# Antibody mutations at a charged surface of the SMARCD2 SWIB/MDM2 domain

A site that intersperses acidic and basic side chains with exposed aromatic rings poses an awkward chemical problem: a binder must cover the nonpolar surface without burying charges that have no partner. The target here presented such a site. It was the SWIB/MDM2 domain of human SWI/SNF-related matrix-associated actin-dependent regulator of chromatin subfamily D member 2 (SMARCD2), and the binder was an antibody Fv. All structures and binding changes were computed predictions, not laboratory measurements.

Target sequence: HQPPQYKLDPRLARLLGVHTQTRAAIMQALWLYIKHNQLQDGHEREYINCNRYFRQIFSCGRLRFSEIPMKLAGLLQH

Starting design: VH: QVQLVQSGAEVKKPGASVKVSCKASGYTFEIHDINWMRQAPGQGLEWMGWIDPFNGKTKYADKFQGRVTFTLDTSISTAYMELSRLRSDDTAVYYCARADYALGMALAYWGQGTLVTVSS VL: DVVMTQSPLSLPVTLGQPASISCRSSQSLVYSDGFNFLHWYLQKPGQSPQLLIYKGSNRYSGVPDRFSGSGSGTDFTLKISRVEAEDVGVYYCMQNRHSPYTFGQGTKLEIK

Co-folded model of the target and the binder:
Amino acid sequence: HQPPQYKLDPRLARLLGVHTQTRAAIMQALWLYIKHNQLQDGHEREYINCNRYFRQIFSCGRLRFSEIPMKLAGLLQH
Amino acid sequence: QVQLVQSGAEVKKPGASVKVSCKASGYTFEIHDINWMRQAPGQGLEWMGWIDPFNGKTKYADKFQGRVTFTLDTSISTAYMELSRLRSDDTAVYYCARADYALGMALAYWGQGTLVTVSS
Amino acid sequence: DVVMTQSPLSLPVTLGQPASISCRSSQSLVYSDGFNFLHWYLQKPGQSPQLLIYKGSNRYSGVPDRFSGSGSGTDFTLKISRVEAEDVGVYYCMQNRHSPYTFGQGTKLEIK
Repeated sequence: HQPPQYKLDPRLARLLGVHTQTRAAIMQALWLYIKHNQLQDGHEREYINCNRYFRQIFSCGRLRFSEIPMKLAGLLQH
Repeated sequence: QVQLVQSGAEVKKPGASVKVSCKASGYTFEIHDINWMRQAPGQGLEWMGWIDPFNGKTKYADKFQGRVTFTLDTSISTAYMELSRLRSDDTAVYYCARADYALGMALAYWGQGTLVTVSS
Repeated sequence: DVVMTQSPLSLPVTLGQPASISCRSSQSLVYSDGFNFLHWYLQKPGQSPQLLIYKGSNRYSGVPDRFSGSGSGTDFTLKISRVEAEDVGVYYCMQNRHSPYTFGQGTKLEIK
């Protein structure tokens, strides 16, 4: 029994190096990108300060981690 | 299946140090901050600080700055809290907990606690 | 430091009756985006704390719907619509808006 797989928006797929995967794997890849690129705020740990790629993809300068599942849903195709 | 398992109870004399371990399982260790709290007998909870396992960045409550050190061994998914120059009022149960980024960094998973007793 | 003040500190309740716990912070816990950095925990006798409510009003997974949180900014309330025996323990509010993170003093709920 396998969880469903999703195709990512091309911009996000290129950024993460992931094209089709489970939602869990995509979330983990996105989170690791955030950490690797030091986008998490050093004081308000819930927040992500978007780099220029995230600004283009998510259309905002700042995200909460808790917003990502909803925003990601618009970037996935089953 | 997320689990935090802490090391066993310790008895220490004043002036000594103690190091409590917190072994994480069931998730990718580097993703979530680990917070440390303590609770003196019959008292409330007190936050000591956090560590980011991805990069080792720490934040210590000012009260503990200079006496507490958080460290990691990522090869075994384990966080450590070391408290030095112990006093009798450091007697407490010490907890580790994982901050969950999806929950506003609320502490959804806690270790079982480690009793540290400081007595002469 | 942000001071978190709970009221009452001792709460004897008859089984099946409602209970209400107040938590007041000395500084606002709401961010400009509306997010409240306030969480509620229950510590049952002999156990580690467990998360009940996060971000002011959201029930954590597995928490019964008789628990609810409300409030914003500086004033927050935890309500239990019908108290059951397993609800006994000490309830803590906790803020993580301002460093150092701080807990309320705790409210001990007992069945009378």

HC and LC mark the antibody's heavy and light chains, each numbered sequentially rather than by an antibody scheme. Every design was made from, and compared with, the incumbent, the best design up to that point.

## 1. LC Phe35 to Arg

Mutating LC Phe35 to Arg in CDR-L1 gave a design that was predicted to bind worse, and the starting design remained the incumbent. The phenyl ring had rested against target Glu46 and Arg64. Arginine kept only the Arg64 contact, placing like charges together, which probably explains the penalty. LC Lys55 gained a salt bridge to target Glu46, but LC Asp33 lost its hold on target Tyr47.

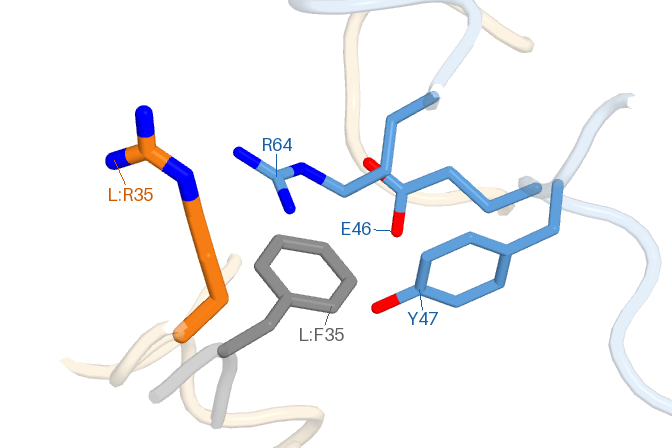
LC Phe35 (gray) to Arg (orange), with target Glu46, Tyr47 and Arg64 in blue. Dashes in these pictures mark polar contacts in a single prediction; the text goes by what most predictions agree on, which may be fewer bonds.

## 2. HC Ile31 to Leu

With HC Ile31 to Leu in CDR-H1, the antibody was predicted to bind better and became the incumbent. Isoleucine had touched Gln28 and Trp31 on a target helix. Leucine lay against target Trp31 and Leu32, and its backbone hydrogen-bonded to that tryptophan, although HC Thr28 lost its hydrogen bond to target Gln28. Moving the side chain's branch point may have improved the fit to the helix in this background.

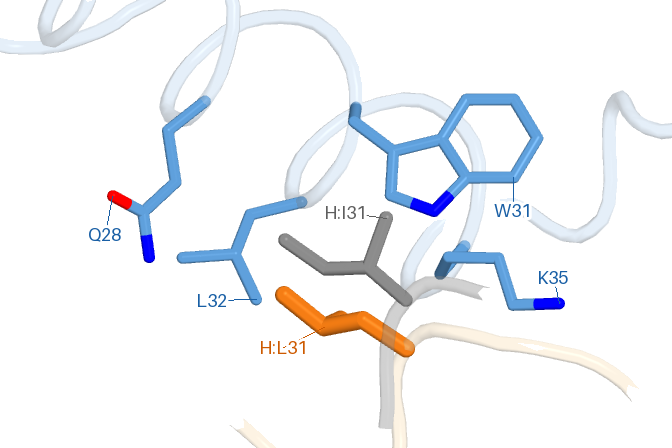
HC Ile31 to Leu beside target Gln28, Trp31, Leu32 and Lys35.

## 3. HC Phe54 to His

The design carrying HC Phe54 to His in CDR-H2 was predicted to bind worse and was set aside. Histidine preserved the ring's packing against target Lys35 and His36 and added a hydrogen bond to the Lys35 backbone. CDR-H1 gained contacts with target Gln28 and Leu32, but target Trp31 lost both its hydrogen bond to HC Leu31 and its contact with HC Tyr101. Those indirect losses may have outweighed the gains.

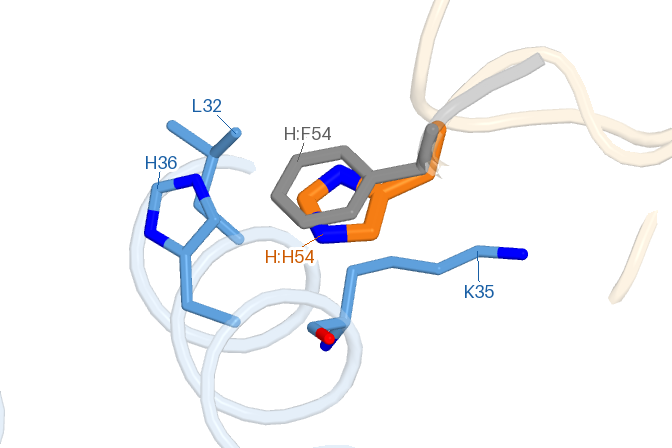
HC Phe54 to His with target Leu32, Lys35 and His36.

## 4. HC Phe54 to His, HC Tyr101 to Leu, LC Phe35 to Asp

A design combining HC Phe54 to His, HC Tyr101 to Leu and LC Phe35 to Asp was predicted to bind far worse, leaving the incumbent unchanged. The histidine behaved as before. In CDR-H3, leucine retained tyrosine's contacts with target Trp31 and Phe65 and also reached Glu46. The aspartate formed a salt bridge with target Arg64 but sat near the negative charge of target Glu46, from which HC Met105 withdrew. Repulsion was a plausible contributor, though the three effects could not be separated.

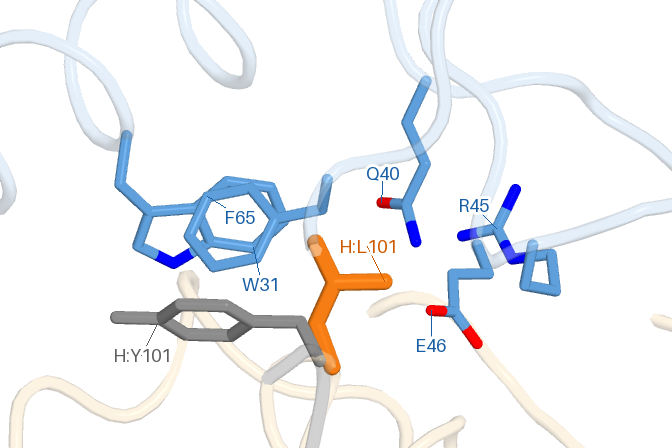
HC Tyr101 to Leu among target Trp31, Glu46 and Phe65.

## 5. HC Leu31 to Ile, HC Phe54 to Glu, LC Phe35 to Ile

Predicted binding was far worse after HC Leu31 to Ile, HC Phe54 to Glu and LC Phe35 to Ile, and none was kept. Each position retained its packing partners, while the backbone hydrogen bond from HC position 31 moved from target Trp31 to Lys35. HC Tyr101 left target Trp31, and new hydrogen bonds appeared elsewhere. Removing aromatic surface may have mattered, but the contacts did not explain so large a decline.

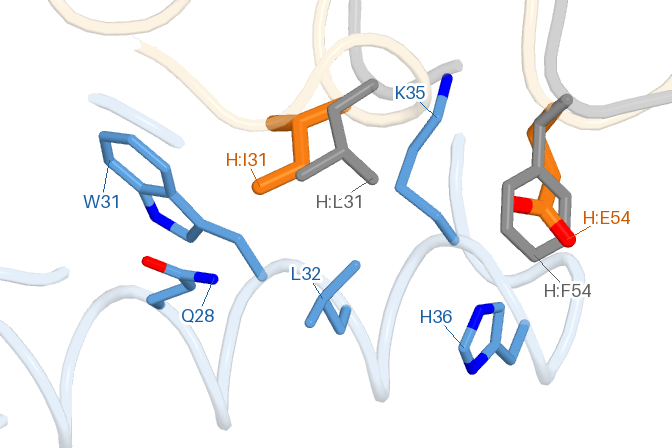
HC Leu31 to Ile and HC Phe54 to Glu near target Trp31, Leu32, Lys35 and His36.

## 6. HC Tyr101 to Ile

HC Tyr101 to Ile produced a design that was predicted to bind better, and it took over as incumbent. Isoleucine maintained the contacts with target Trp31 and Phe65 and added one with Glu46. A compact aliphatic group seemed to suit this aromatic patch better than a long phenol. Leucine had reached the same residues in design 4, where the accompanying mutations could have masked any benefit.

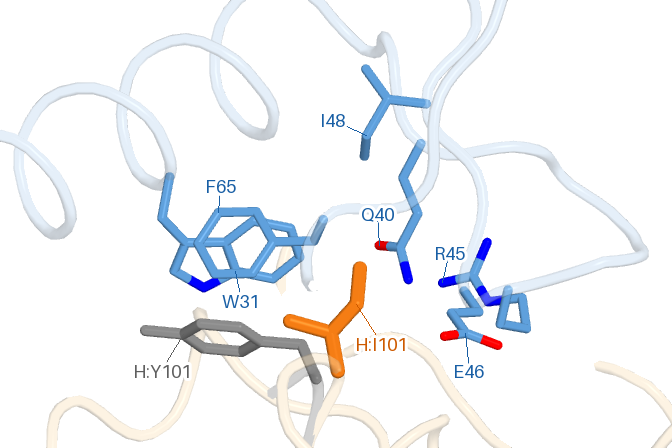
HC Tyr101 to Ile with target Trp31, Glu46, Ile48 and Phe65.

## 7. HC Leu31 to Ile, HC Phe54 to His, LC Tyr31 to Asp

The combination of HC Leu31 to Ile, HC Phe54 to His and LC Tyr31 to Asp was predicted to bind better, so all three joined HC Ile101 in the incumbent. HC Leu31 had by now been touching target Lys35 and hydrogen-bonding to Trp31. Isoleucine instead spanned target Gln28, Trp31 and Leu32, with its backbone bonded to Lys35. The histidine again added a bond to the target Lys35 backbone, while HC Thr28 engaged target Gln28 and HC Glu30 reached target Leu32 and His36. In CDR-L1, aspartate exchanged tyrosine's packing on target Tyr47 and hydrogen bond to Arg62 for a hydrogen bond to Tyr47.

HC Ile31 and HC His54 had each been the less favorable choice in single comparisons. Either their effects depended on context or the LC mutation compensated for them.

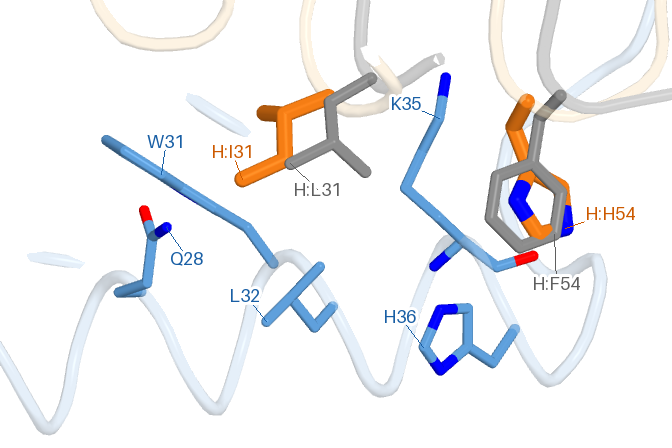
HC Leu31 to Ile and HC Phe54 to His alongside target Gln28, Trp31, Leu32, Lys35 and His36.

## 8. HC Gly104 to Tyr

After HC Gly104 to Tyr in CDR-H3, the antibody was predicted to bind far worse, and glycine was retained. Glycine had only grazed target Glu46 and Ser66, whereas tyrosine pressed against both and hydrogen-bonded to the serine. However, LC Phe35 parted from target Arg64, LC Phe37 parted from target Tyr47, and HC Ile31 lost its backbone bond. The added bulk probably displaced established contacts.

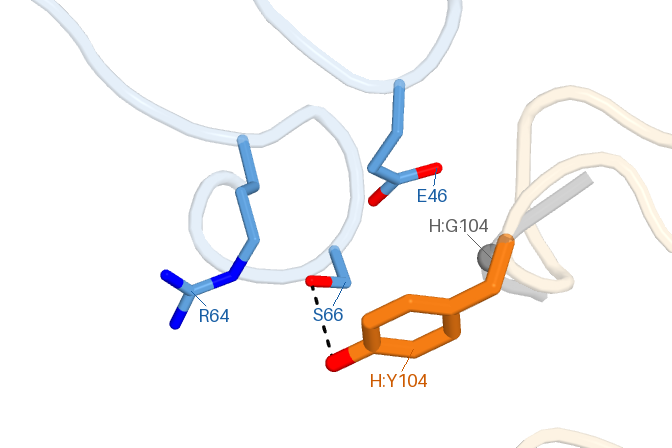
HC Gly104 to Tyr next to target Glu46, Arg64 and Ser66.

## 9. HC Trp50 to Tyr, LC Asp31 to Phe, LC Phe35 to Tyr

The design with HC Trp50 to Tyr, LC Asp31 to Phe and LC Phe35 to Tyr was predicted to bind worse and was dropped. The smaller ring at HC position 50, in CDR-H2, still met target Arg45. LC Phe31 replaced the hydrogen bond to target Tyr47 with packing, and LC Tyr35 touched target Glu46 as well as Arg64. HC Glu30 lost its bond to target His36. The forfeited polar contacts may have contributed, but no mutation could be singled out.

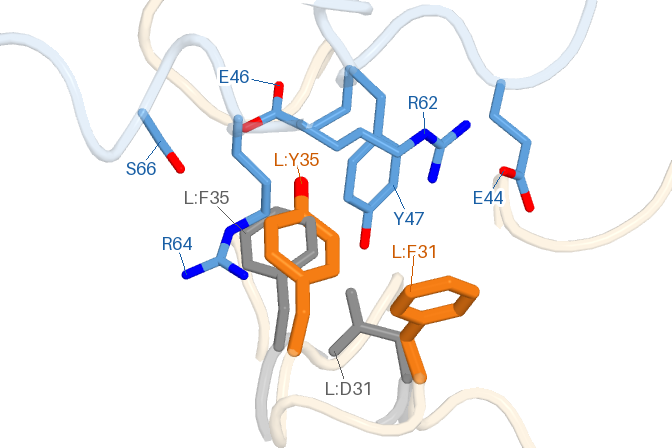
LC Phe35 to Tyr and LC Asp31 to Phe with target Glu46, Tyr47 and Arg64.

## 10. LC Asp33 to Gln

LC Asp33 to Gln in CDR-L1 left predicted binding about the same, and the incumbent stood. Glutamine stayed against target Arg64, substituting a hydrogen bond for aspartate's salt bridge, and LC Asp31 gained packing with target Tyr47. A neutral polar partner for the arginine appeared sufficient here.

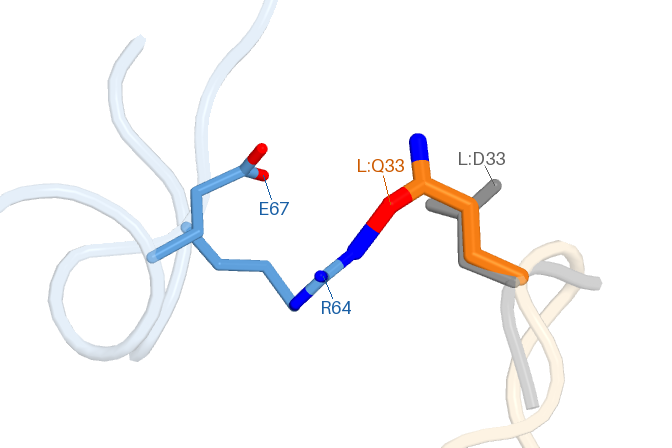
LC Asp33 to Gln beside target Arg64 and Glu67.

## 11. HC Asp52 to Gln, HC Ile101 to Phe, LC Phe35 to Lys

With HC Asp52 to Gln, HC Ile101 to Phe and LC Phe35 to Lys, the design was predicted to bind far worse and was discarded. It could not be placed reliably on the target, so only the former contacts were informative. HC Asp52 in CDR-H2 had formed salt bridges with target Lys35 and Arg45, HC Ile101 had met target Trp31 and Phe65, and LC Phe35 had lain against target Arg64. Lost charge pairing, extra bulk and repulsion were all possible causes.

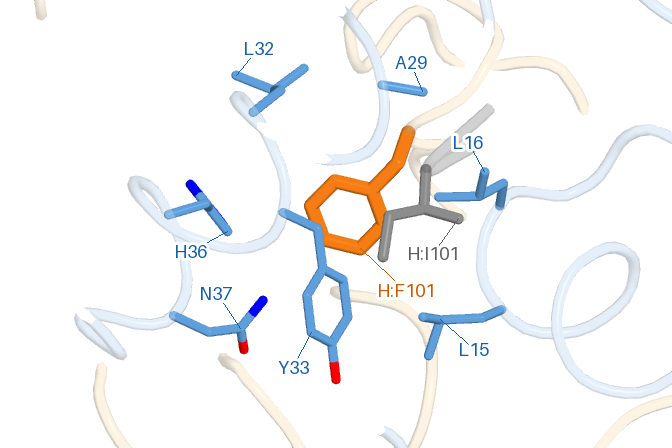
HC Ile101 to Phe, with the previous binder overlaid on the new pose, near target Leu15, Leu16, Leu32, Tyr33 and His36.

## 12. HC Thr28 to Leu

The design bearing HC Thr28 to Leu in CDR-H1 was predicted to bind about as well as the incumbent and was not adopted. Leucine gave up the hydrogen bond to target Gln28 for packing against Gln28 and Leu32, while HC Ala102 lost touch with target Trp31. The gains and losses apparently balanced.

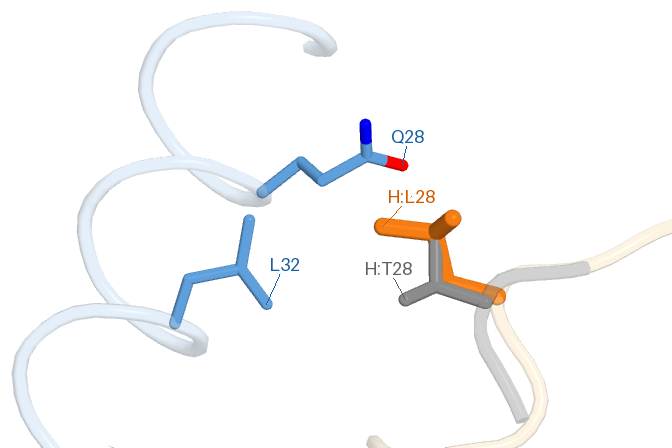
HC Thr28 to Leu with target Gln28 and Leu32.

## 13. HC Ile101 to Tyr

Reverting HC Ile101 to Tyr made predicted binding far worse, so isoleucine stayed. Tyrosine still contacted target Trp31 and Phe65, and it added hydrogen bonds to target Lys35 and Gln40 and a main-chain bond with Ser66. Yet packing was lost between HC Asp52 and target Arg45, HC Ala102 and target Trp31, and HC Met105 and target Phe65. The result agreed with design 6 and suggested that the larger ring loosened its neighbors' fit by more than the hydrogen bonds repaid.

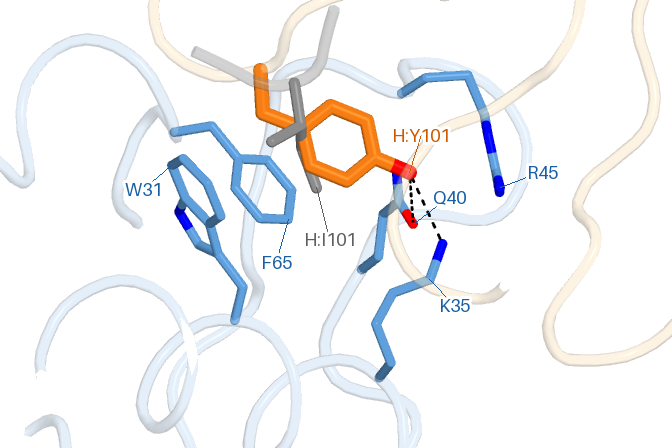
HC Ile101 to Tyr among target Trp31, Lys35, Gln40 and Phe65.

## 14. HC Glu30 to Thr, HC His54 to Arg, HC Ile101 to Tyr

Together, HC Glu30 to Thr, HC His54 to Arg and HC Ile101 to Tyr gave a design predicted to bind far worse, and the incumbent was kept. The modelled complex was too uncertain for new contacts to be assigned. The glutamate had engaged target Leu32 and His36, and the histidine target Lys35 and His36. Tyrosine alone had been strongly unfavorable, and an arginine near target Lys35 might have added repulsion.

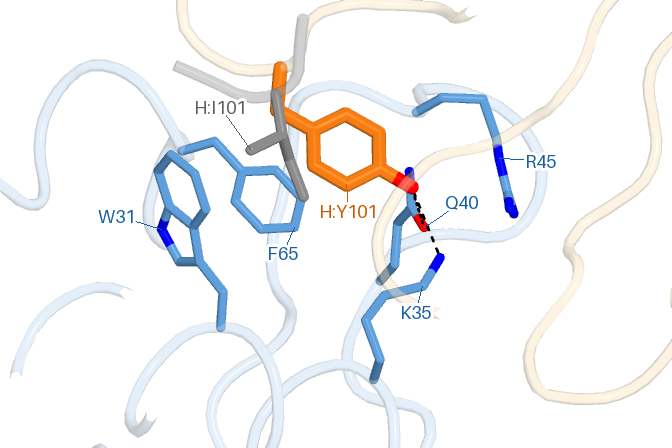
HC Ile101 to Tyr with target Trp31, Lys35, Gln40, Arg45 and Phe65.

## What the predictions favored

Design 7 was the best overall. It had a confidently modelled interface and was predicted to bind far better than the start, from which it differed by HC Phe54 to His, HC Tyr101 to Ile and LC Tyr31 to Asp.

Final design: VH: QVQLVQSGAEVKKPGASVKVSCKASGYTFEIHDINWMRQAPGQGLEWMGWIDPHNGKTKYADKFQGRVTFTLDTSISTAYMELSRLRSDDTAVYYCARADIALGMALAYWGQGTLVTVSS VL: DVVMTQSPLSLPVTLGQPASISCRSSQSLVDSDGFNFLHWYLQKPGQSPQLLIYKGSNRYSGVPDRFSGSGSGTDFTLKISRVEAEDVGVYYCMQNRHSPYTFGQGTKLEIK

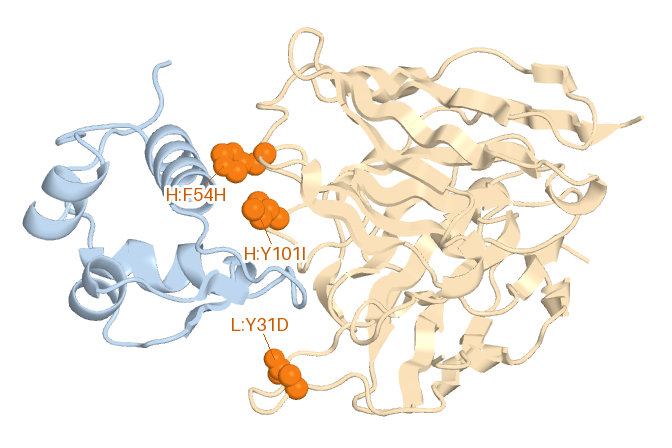
The final complex, with the target in pale blue, the antibody in pale orange and side chains that differ from the start as orange spheres.

The predictions most clearly favored a compact hydrophobic residue at HC position 101, isoleucine over tyrosine, against target Trp31 and Phe65. Along the target helix, they favored a branched aliphatic residue at HC 31 and a ring at HC 54, with isoleucine and histidine preferred only in a combination that included LC Asp31. HC 28 accepted threonine or leucine, and LC 33 accepted aspartate or glutamine.

The favored interface also matched the target's charges. HC Asp33 and HC Asp52 paired with target Arg45, which HC Trp50 and HC Met105 covered. HC Asp52 also paired with target Lys35, and LC Arg97 with target Glu44. None of these antibody positions was varied alone.

The predictions argued against bulk at HC Gly104 and against replacing LC Phe35 with a charge, most directly a positive one, since target Glu46 and Arg64 could between them repel either sign. New hydrogen bonds did not reliably improve predicted binding when neighboring packing was lost.